# Tuning a minibinder against a death domain-containing protein

A tyrosine sits at the heart of this site, offering a ring to pack against and a hydroxyl for hydrogen bonding, with aliphatic side chains, lysines and arginines around it. It belongs to a death domain-containing protein from Oscillatoriaceae, of which the sequence here may be a single domain.

Target sequence: MAVPQTEEIIRKFISILNQESKKPDSQIFPESAWQKLEDLKKNLEQTNDEPKNIYLIITKWCKENQYTTITSALRSVRQDPIKDDEDPPPPDPRDQPITNISLRTAIEDAQENRQQLIINNE

Starting minibinder, 88 residues: QLDLIGLIYAQPSPEEAQKLYDRIMRLSKRLVRLSGVKSLDDLSAEQIHSALVKNGIDISLSNFEEDKDILVADYDINGPEYSEEDLQ

Co-folded model of the target and the binder:
Amino acid sequence: MAVPQTEEIIRKFISILNQESKKPDSQIFPESAWQKLEDLKKNLEQTNDEPKNIYLIITKWCKENQYTTITSALRSVRQDPIKDDEDPPPPDPRDQPITNISLRTAIEDAQENRQQLIINNE
Amino acid sequence: QLDLIGLIYAQPSPEEAQKLYDRIMRLSKRLVRLSGVKSLDDLSAEQIHSALVKNGIDISLSNFEEDKDILVADYDINGPEYSEEDLQ
């Protein structure tokens, strides 16, 4: 299929968000991105559950804030370590439907993980 | 006239649809360079539509305004992987 991979990109954003929230040295999400996730949540609250609209909100958020490291990671679809005889990663957010609520929940979970990281490193 | 997504899905095979998508990305990259802007988002729907039609991509302007937003987002993510070198 040549059509844009809207849902795949959204799921990859969630996967990267979750992974980065657990790293003391997050490389894909710059420090300001963790604060700006509140703005992303607010924009998601104002939209419906159409994957196309969620995709546009994520990409505009990255563009407005110049988060090129995030967009570069989203582009790296073929970066798949499981194809080198590694164990497949667990499904990330699994088969949950992409919705406004599920994405905002993933953001809140990542914010909690990040806050716990900061507390543990003080 | 079809919208952009409809035209891609009207191709005879997934391979031809991918070739059309790749060509649209390359044309968009050339348009950004020739226009002196940093992103497709800096161009109007009319400017992008006119460039695509001039290059044989026969799509309706009235349907393109929503498709523009998706094209811009795709370009922001995928554009760095494309090269103008494969354009005629």

Every structure and every change in binding below is computed, not measured. Each design is made from, and compared with, the best one so far, which I call the template.

## 1. Pro80 to Glu and Glu81 to Gln

Both original residues sit on the binder's fourth helix and rest against the target's Arg75. It would seem that replacing them with Glu and Gln leaves predicted affinity about where it was.

Glu80 forms a salt bridge with that arginine, and Gln81 stays against it. Elsewhere, binder Gln18 gains a hydrogen bond to the backbone of target Ala2, while binder Glu66 loses its bridge to target Lys52. These changes may cancel. The starting design remains the template.

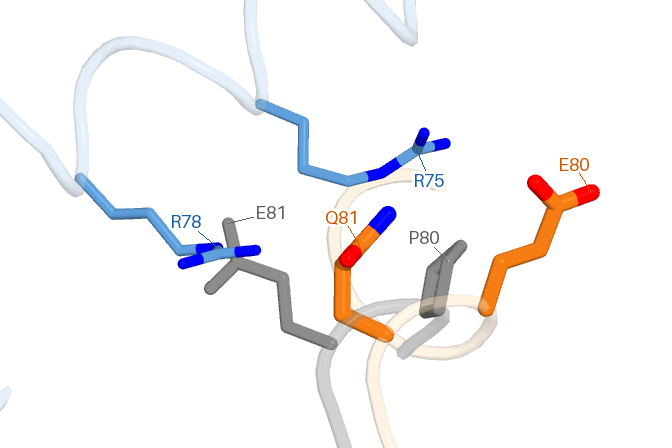
Pro80 to Glu and Glu81 to Gln, with old side chains in gray, new ones in orange, and target Arg75 and Arg78 in blue. In every panel, a dashed line is a polar contact in that particular model; the text goes by what most predictions agree on, which may be fewer bonds.

## 2. Lys54 to Glu

Binder Lys54, on the third helix, has no lasting contact with the target. With Glu in place, the binder is predicted to bind about the same.

The glutamate finds no partner either, which probably explains why reversing the charge matters so little.

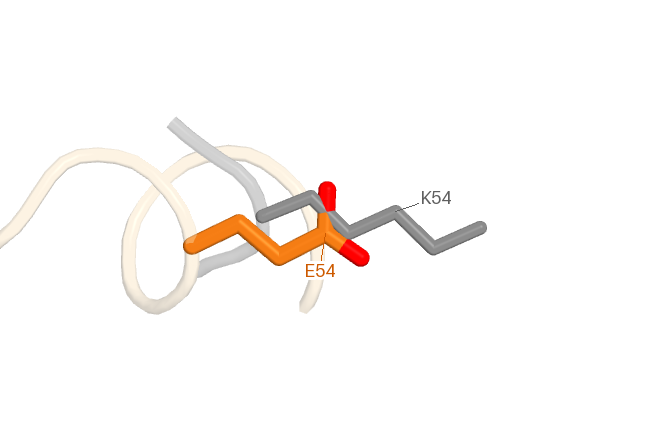
Lys54 to Glu, with no target residue near enough to draw.

## 3. Glu66 to Tyr and Ala73 to Ile

On the binder's fourth helix, Glu66 pairs with target Lys52, and Ala73 lies against target Tyr55 and Thr59. The prediction with Tyr and Ile in their places: likely a far poorer binder than the template.

No reliable bound arrangement emerges. Losing a charge pair or crowding the alanine's space could be responsible, and this design cannot separate the two.

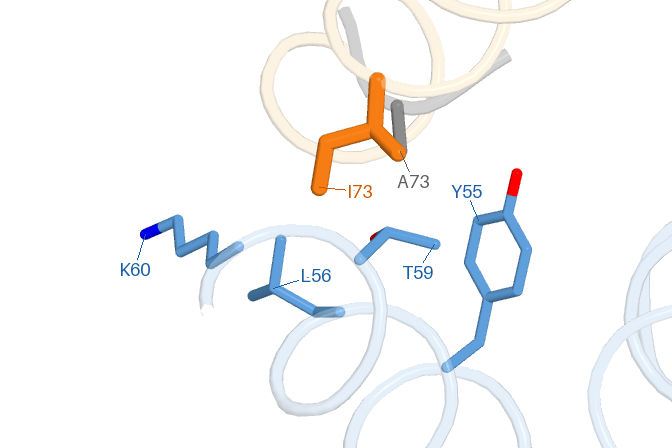
Ala73 to Ile beside target Tyr55, Leu56, Thr59 and Lys60.

## 4. Asp76 to Glu

Asp76, on the binder's fourth helix, leans on target Lys63 and forms a salt bridge with it. Lengthening it to Glu appears to leave modelled affinity essentially unchanged.

Glu76 still touches the lysine but loses the bridge, and binder Tyr9 comes away from target Val3. This particular charge pair seems dispensable.

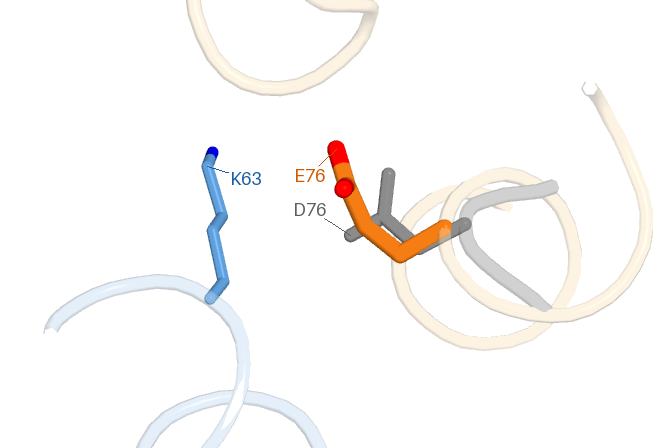
Asp76 to Glu next to target Lys63.

## 5. Ile70 to Asn

Binder Ile70 projects from the fourth helix into a patch formed by target Pro4, Lys52 and Leu56. With Asn there, the binder is expected to bind far worse.

The complex can no longer be modelled with confidence. Proline, leucine and the stem of a lysine make a greasy surface, where a polar amide would probably shed water without getting good hydrogen bonds in return.

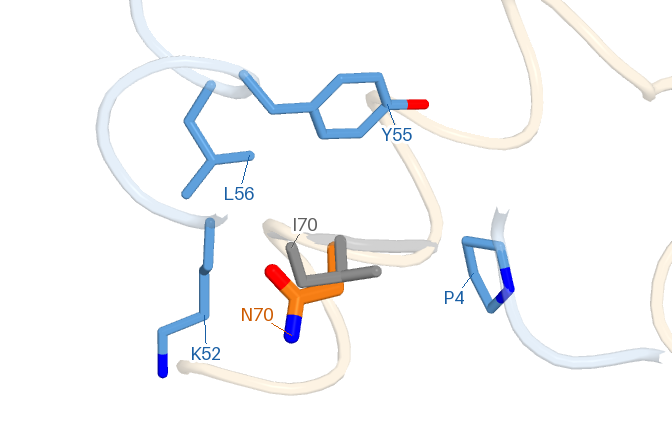
Ile70 to Asn, laid onto the earlier design's pose, with target Pro4, Lys52, Tyr55 and Leu56.

## 6. Ala73 to Phe

Here the methyl of binder Ala73, which meets target Tyr55 and Thr59, acquires an aromatic ring. The computed verdict: likely a much weaker binder than the template.

The binder has no dependable placement. Phenylalanine can pair well with tyrosine, but only given room, and the helices probably approach too closely here.

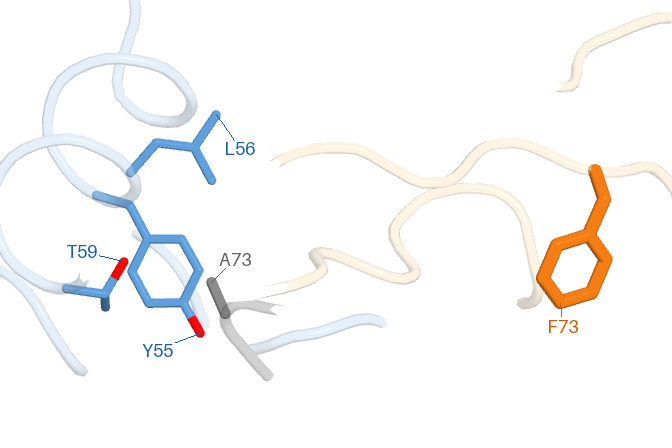
Ala73 to Phe, overlaid on the earlier design's pose, with target Tyr55, Leu56 and Thr59.

## 7. Ile8 to Val and Ser39 to Gln

Ile8, on the binder's first helix, only grazes target Ala2 and Val3, while Ser39, in a binder loop, hydrogen bonds to target Lys63. It would seem that the two replacements leave predicted affinity much as it was.

Gln39 keeps the hydrogen bond, and Val8 has no steady contact. The binder shifts, its Asp67 taking over target Lys52 from Glu66 and its Tyr9 leaving target Val3. These contacts look able to rearrange at little cost.

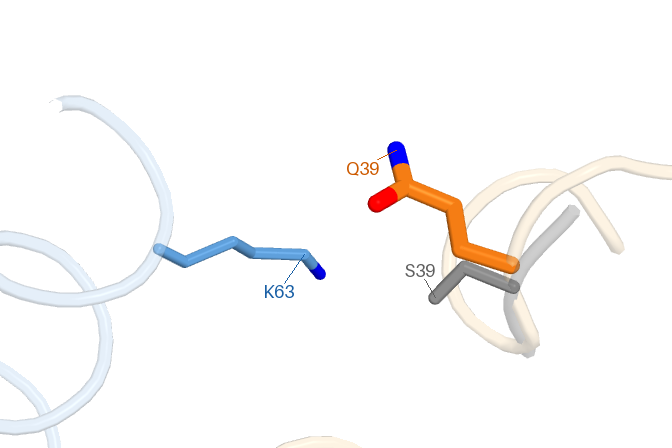
Ser39 to Gln near target Lys63, with the old binder laid onto the new pose.

## 8. Ala73 to Ile

Binder Ala73, the neighbor of target Tyr55 and Thr59, now becomes Ile with nothing else changed. With this replacement, predicted binding is far worse.

Again no trustworthy complex forms. The isoleucine is therefore enough to produce the kind of loss seen in design 3, probably because it branches right beside the backbone. The effect of binder Glu66 to Tyr alone remains unknown.

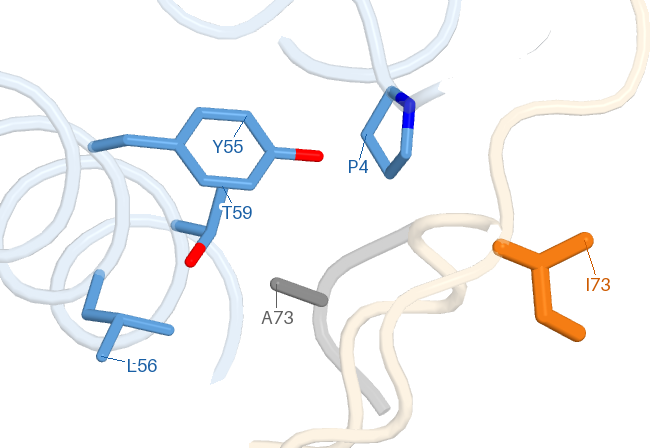
Ala73 to Ile, placed on the earlier design's pose, with target Pro4, Tyr55, Leu56 and Thr59.

## 9. Tyr21 to Asn and Ile77 to Val

Tyr21, on the binder's second helix, covers target Pro4. Ile77, on its fourth, nestles among target Tyr55, Thr59 and Leu74 and makes a backbone hydrogen bond to target Arg75. The prediction for Asn and Val together: likely a poorer binder than the template.

Asn21 loses steady contact. Val77 keeps the backbone bond and touches the arginine, but gives up the other three partners. The binder shifts, and its Tyr9, Glu66 and Pro80 lose contacts too. Reduced nonpolar packing is a reasonable explanation, though either replacement could be responsible.

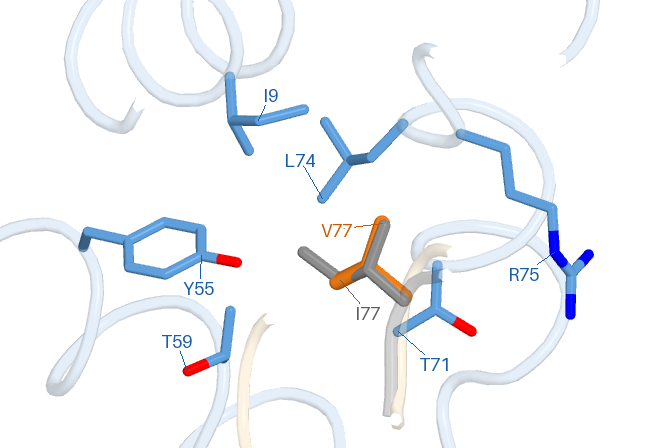
Ile77 to Val among target Ile9, Tyr55, Thr59, Thr71, Leu74 and Arg75.

## 10. Ala17 to Leu

Ala17, on the binder's second helix, just brushes target Ala2. Changing it to Leu seems to leave computed affinity about level.

Binder Leu17 and Tyr21 both pick up target Val3, while binder Tyr9 lets go of it. That looks like a trade of contacts with little net benefit.

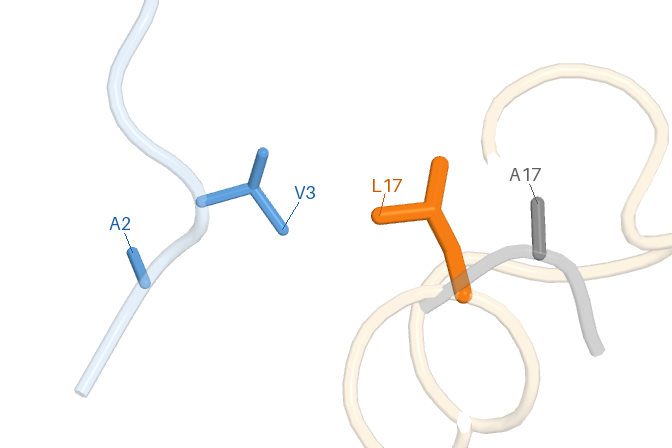
Ala17 to Leu beside target Ala2 and Val3.

## 11. Ala73 to His

This replacement puts a polar ring where binder Ala73 faces target Tyr55 and Thr59. With His in place, the binder is modelled as binding far worse.

Its position on the target becomes uncertain. Histidine fares like the nonpolar Ile and Phe, so size is a likelier cause than polarity.

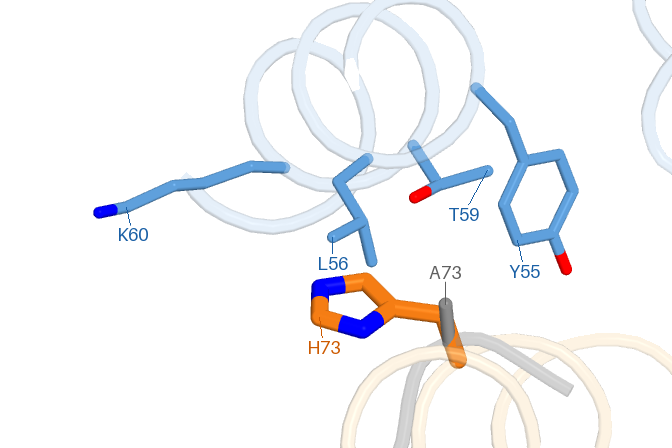
Ala73 to His with target Tyr55, Leu56, Thr59 and Lys60.

## 12. Ala17 to Thr and Ile77 to Met

Binder Ala17 hardly reaches target Ala2, whereas binder Ile77 fits against target Tyr55, Thr59 and Leu74. The forecast with Thr and Met: likely far weaker binding than the template's.

There is no convincing docked structure to inspect. I suspect flexible methionine is a poor substitute for the compact isoleucine, since position 17 tolerates Leu. However, threonine is less comfortable in a helix and may contribute.

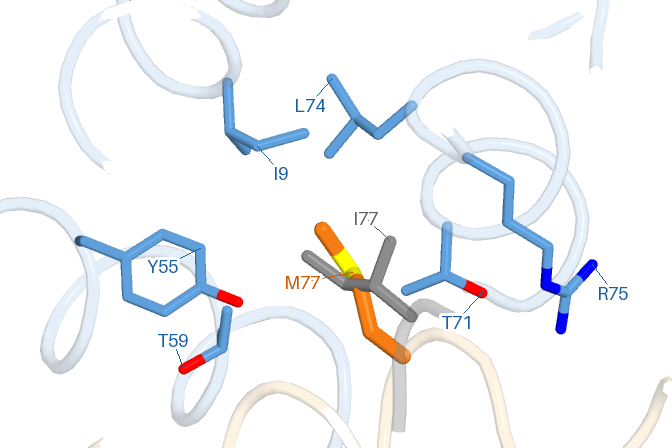
Ile77 to Met among target Ile9, Tyr55, Thr59, Thr71, Leu74 and Arg75.

## 13. Ser39 to Arg and Ala73 to Leu

Binder Ser39 hydrogen bonds to target Lys63, and binder Ala73 abuts target Tyr55 and Thr59. It would seem that Arg and Leu here leave predicted affinity far lower.

The binder finds no well-defined position. Leucine fits the pattern of apparent crowding at 73, though the new arginine could also repel the target lysine. The template is still the starting design.

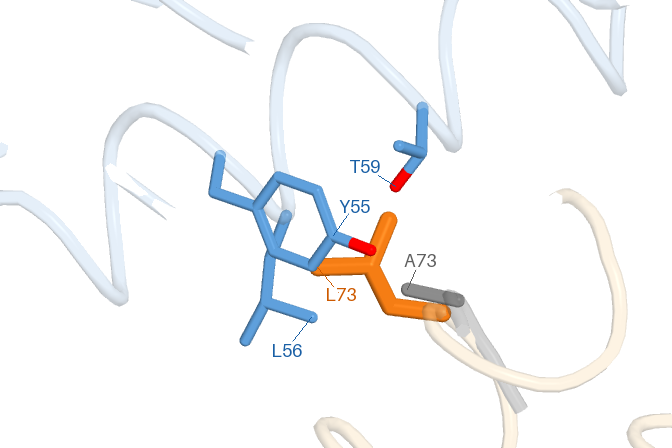
Ala73 to Leu, laid onto the earlier design's pose, with target Tyr55, Leu56 and Thr59.

## 14. Asn78 to Phe and Glu81 to Gln

On the binder's fourth helix, Asn78 makes only glancing contact with target Arg75, and Glu81 rests against it. With Phe and Gln in place, the binder is predicted to bind better, and this becomes the template.

Phe78 reaches target Pro4, Ile9, Arg75, Val77 and Arg78. Gln81 keeps its old contact and hydrogen bonds to target Arg78, which also gains a salt bridge from binder Asp22 and a hydrogen bond from binder Tyr82. Binder Tyr21 adds target Val3, while binder Glu66 loses its bridge.

The ring plausibly fills an underused nonpolar pocket, with polar bonds securing the rim. Gln81 comes with no gain in design 1, which points toward Phe78, but neither replacement is tested alone.

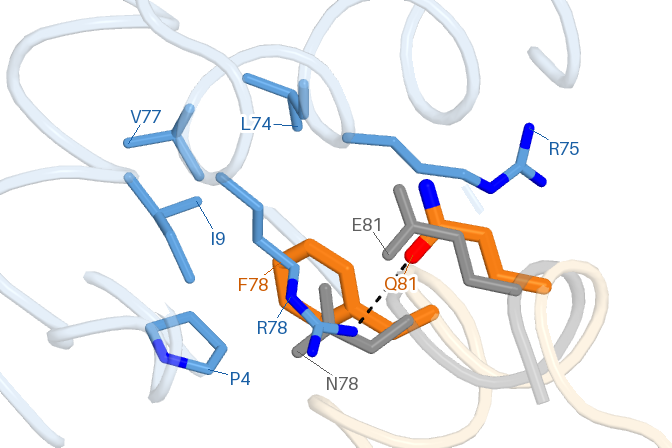
Asn78 to Phe and Glu81 to Gln with target Pro4, Ile9, Leu74, Arg75, Val77 and Arg78.

## 15. Phe78 to Tyr and Tyr82 to Gly

Binder Phe78 occupies that pocket, and Tyr82, in the following loop, hydrogen bonds to target Arg78. The prediction with Tyr and Gly: likely a far poorer binder than the new template.

Tyr78 retains only target Pro4 and Arg75, and Gly82 has no stable contact. Binder Asp22 loses its bridge and Pro80 its packing, although Asp67 pairs with target Lys52. The pocket may resist a hydroxyl, or glycine may loosen the network around target Arg78, or both.

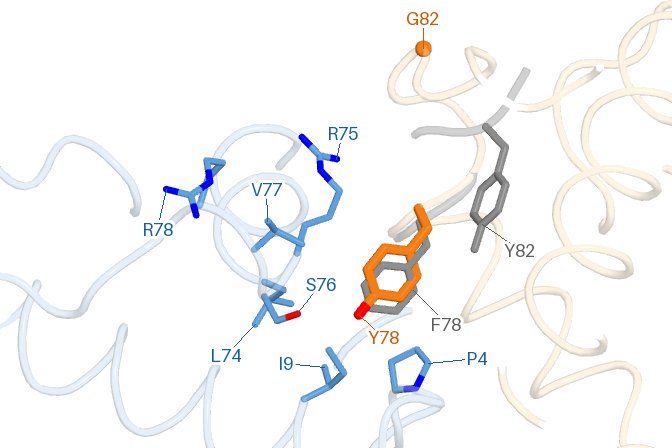
Phe78 to Tyr and Tyr82 to Gly near target Pro4, Ile9, Arg75, Val77 and Arg78.

## 16. Tyr21 to Leu and Asp41 to Glu

Binder Tyr21 lies over target Val3 and Pro4, and Asp41, in a binder loop, pairs with target Lys63. Leu and Glu in their places appear to leave modelled affinity lower.

Glu41 keeps the salt bridge, but Leu21 merely skims target Arg78. Binder Asp22, Ser39 and Ile70 lose contacts, while Ile8, Glu66 and Asp74 gain some. As in design 9, losing the ring over the target's N-terminal loop may be the cost, though both designs carry a second replacement.

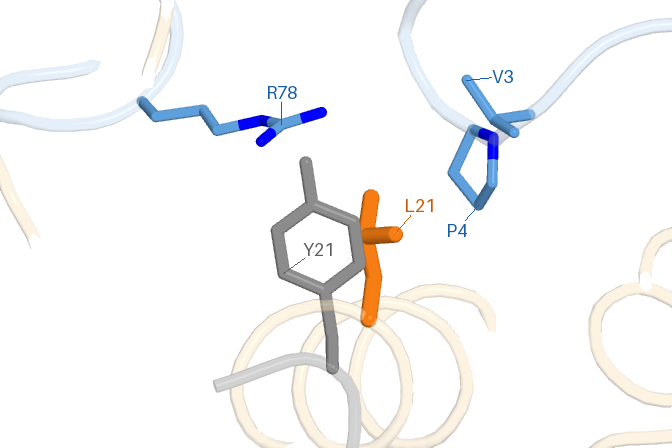
Tyr21 to Leu with target Val3, Pro4 and Arg78.

## 17. Val37 to Ala

Val37 sits in a binder loop and has no persistent contact with the target. With Ala there, the binder is expected to bind better, so the replacement joins the template.

Ala37 has no steady partner either, so the contacts do not explain the gain. An effect on the loop leading to binder Ser39 and Asp41 is only a guess.

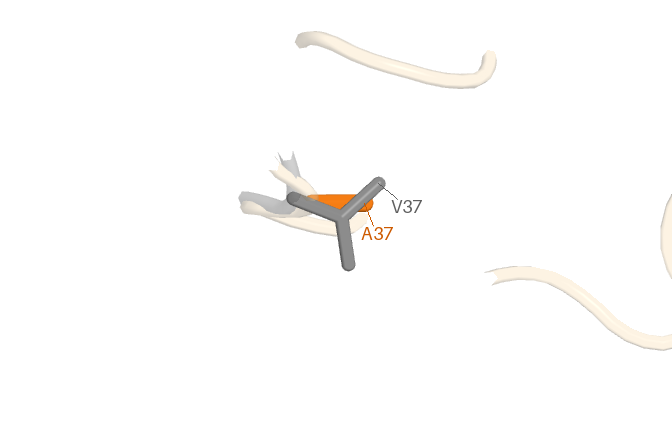
Val37 to Ala, with no target residue close enough to show.

## 18. Asp76 to Ser and Ile77 to Tyr

Binder Asp76 bridges to target Lys63, and binder Ile77 sits against target Tyr55, Thr59 and Leu74. The computed result with Ser and Tyr: likely a far weaker binder than the template, which stays unchanged.

No credible binding mode remains. Design 4 loses the same bridge without a clear penalty, so an oversized Tyr77 is the likelier cause, although Ser76 also removes a negative charge.

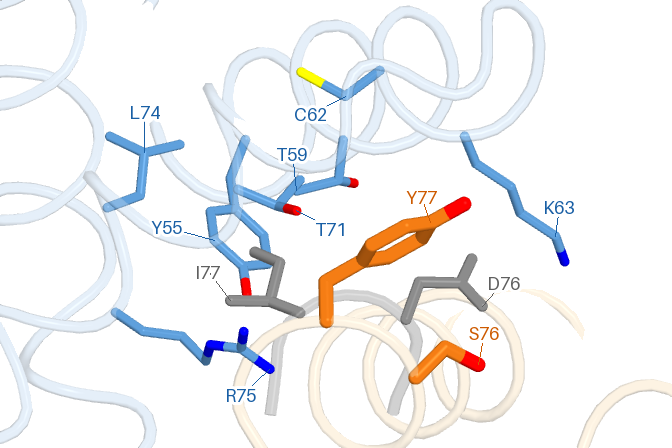
Asp76 to Ser and Ile77 to Tyr near target Tyr55, Thr59, Lys63, Leu74 and Arg75.

## The resulting design and what the target favors

Design 17 is the best overall. It carries Val37 to Ala, Asn78 to Phe and Glu81 to Gln, and is predicted to bind far better than the start, with a confidently modelled interface.

Final sequence: QLDLIGLIYAQPSPEEAQKLYDRIMRLSKRLVRLSGAKSLDDLSAEQIHSALVKNGIDISLSNFEEDKDILVADYDIFGPQYSEEDLQ

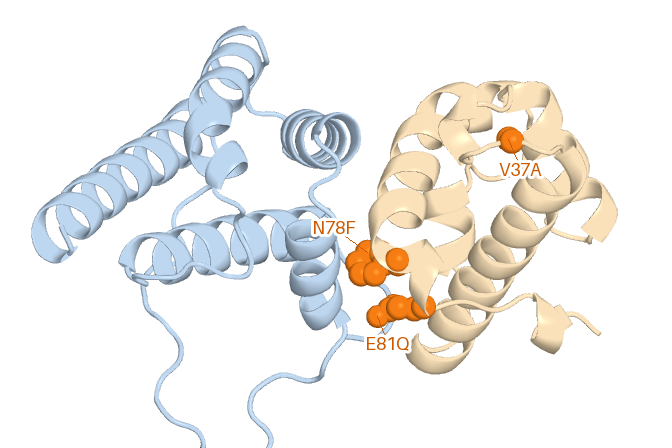
The final complex, with the target pale blue, the binder pale orange, and side chains that differ from the start as orange spheres.

The predictions favor a closely fitted fourth helix in the binder. That means a nonpolar Ile70 against target Leu56, a tiny Ala73 against target Tyr55 and Thr59, and a compact, branched Ile77 reaching target Leu74. Binder Asp74, never varied, hydrogen bonds to target Tyr55. Phe78 and Gln81 are favored as a pair, putting a nonpolar ring by target Ile9 and Val77 and an amide by target Arg78.

Around this core, the favored design keeps an aromatic Tyr21 over target Val3 and Pro4. It also offers acids and hydrogen bonding groups to the target's basic residues: Asp22 and Tyr82 for target Arg78, and Ser39, Asp41 and Asp76 for target Lys63. Simply trading peripheral salt bridges brings little predicted benefit.

The clearest things to avoid are bulk at binder position 73 and a polar residue such as Asn at 70. On the less direct evidence of paired replacements, the predictions also disfavor reshaping Ile77, removing the ring at 21, and disturbing Phe78 together with Tyr82.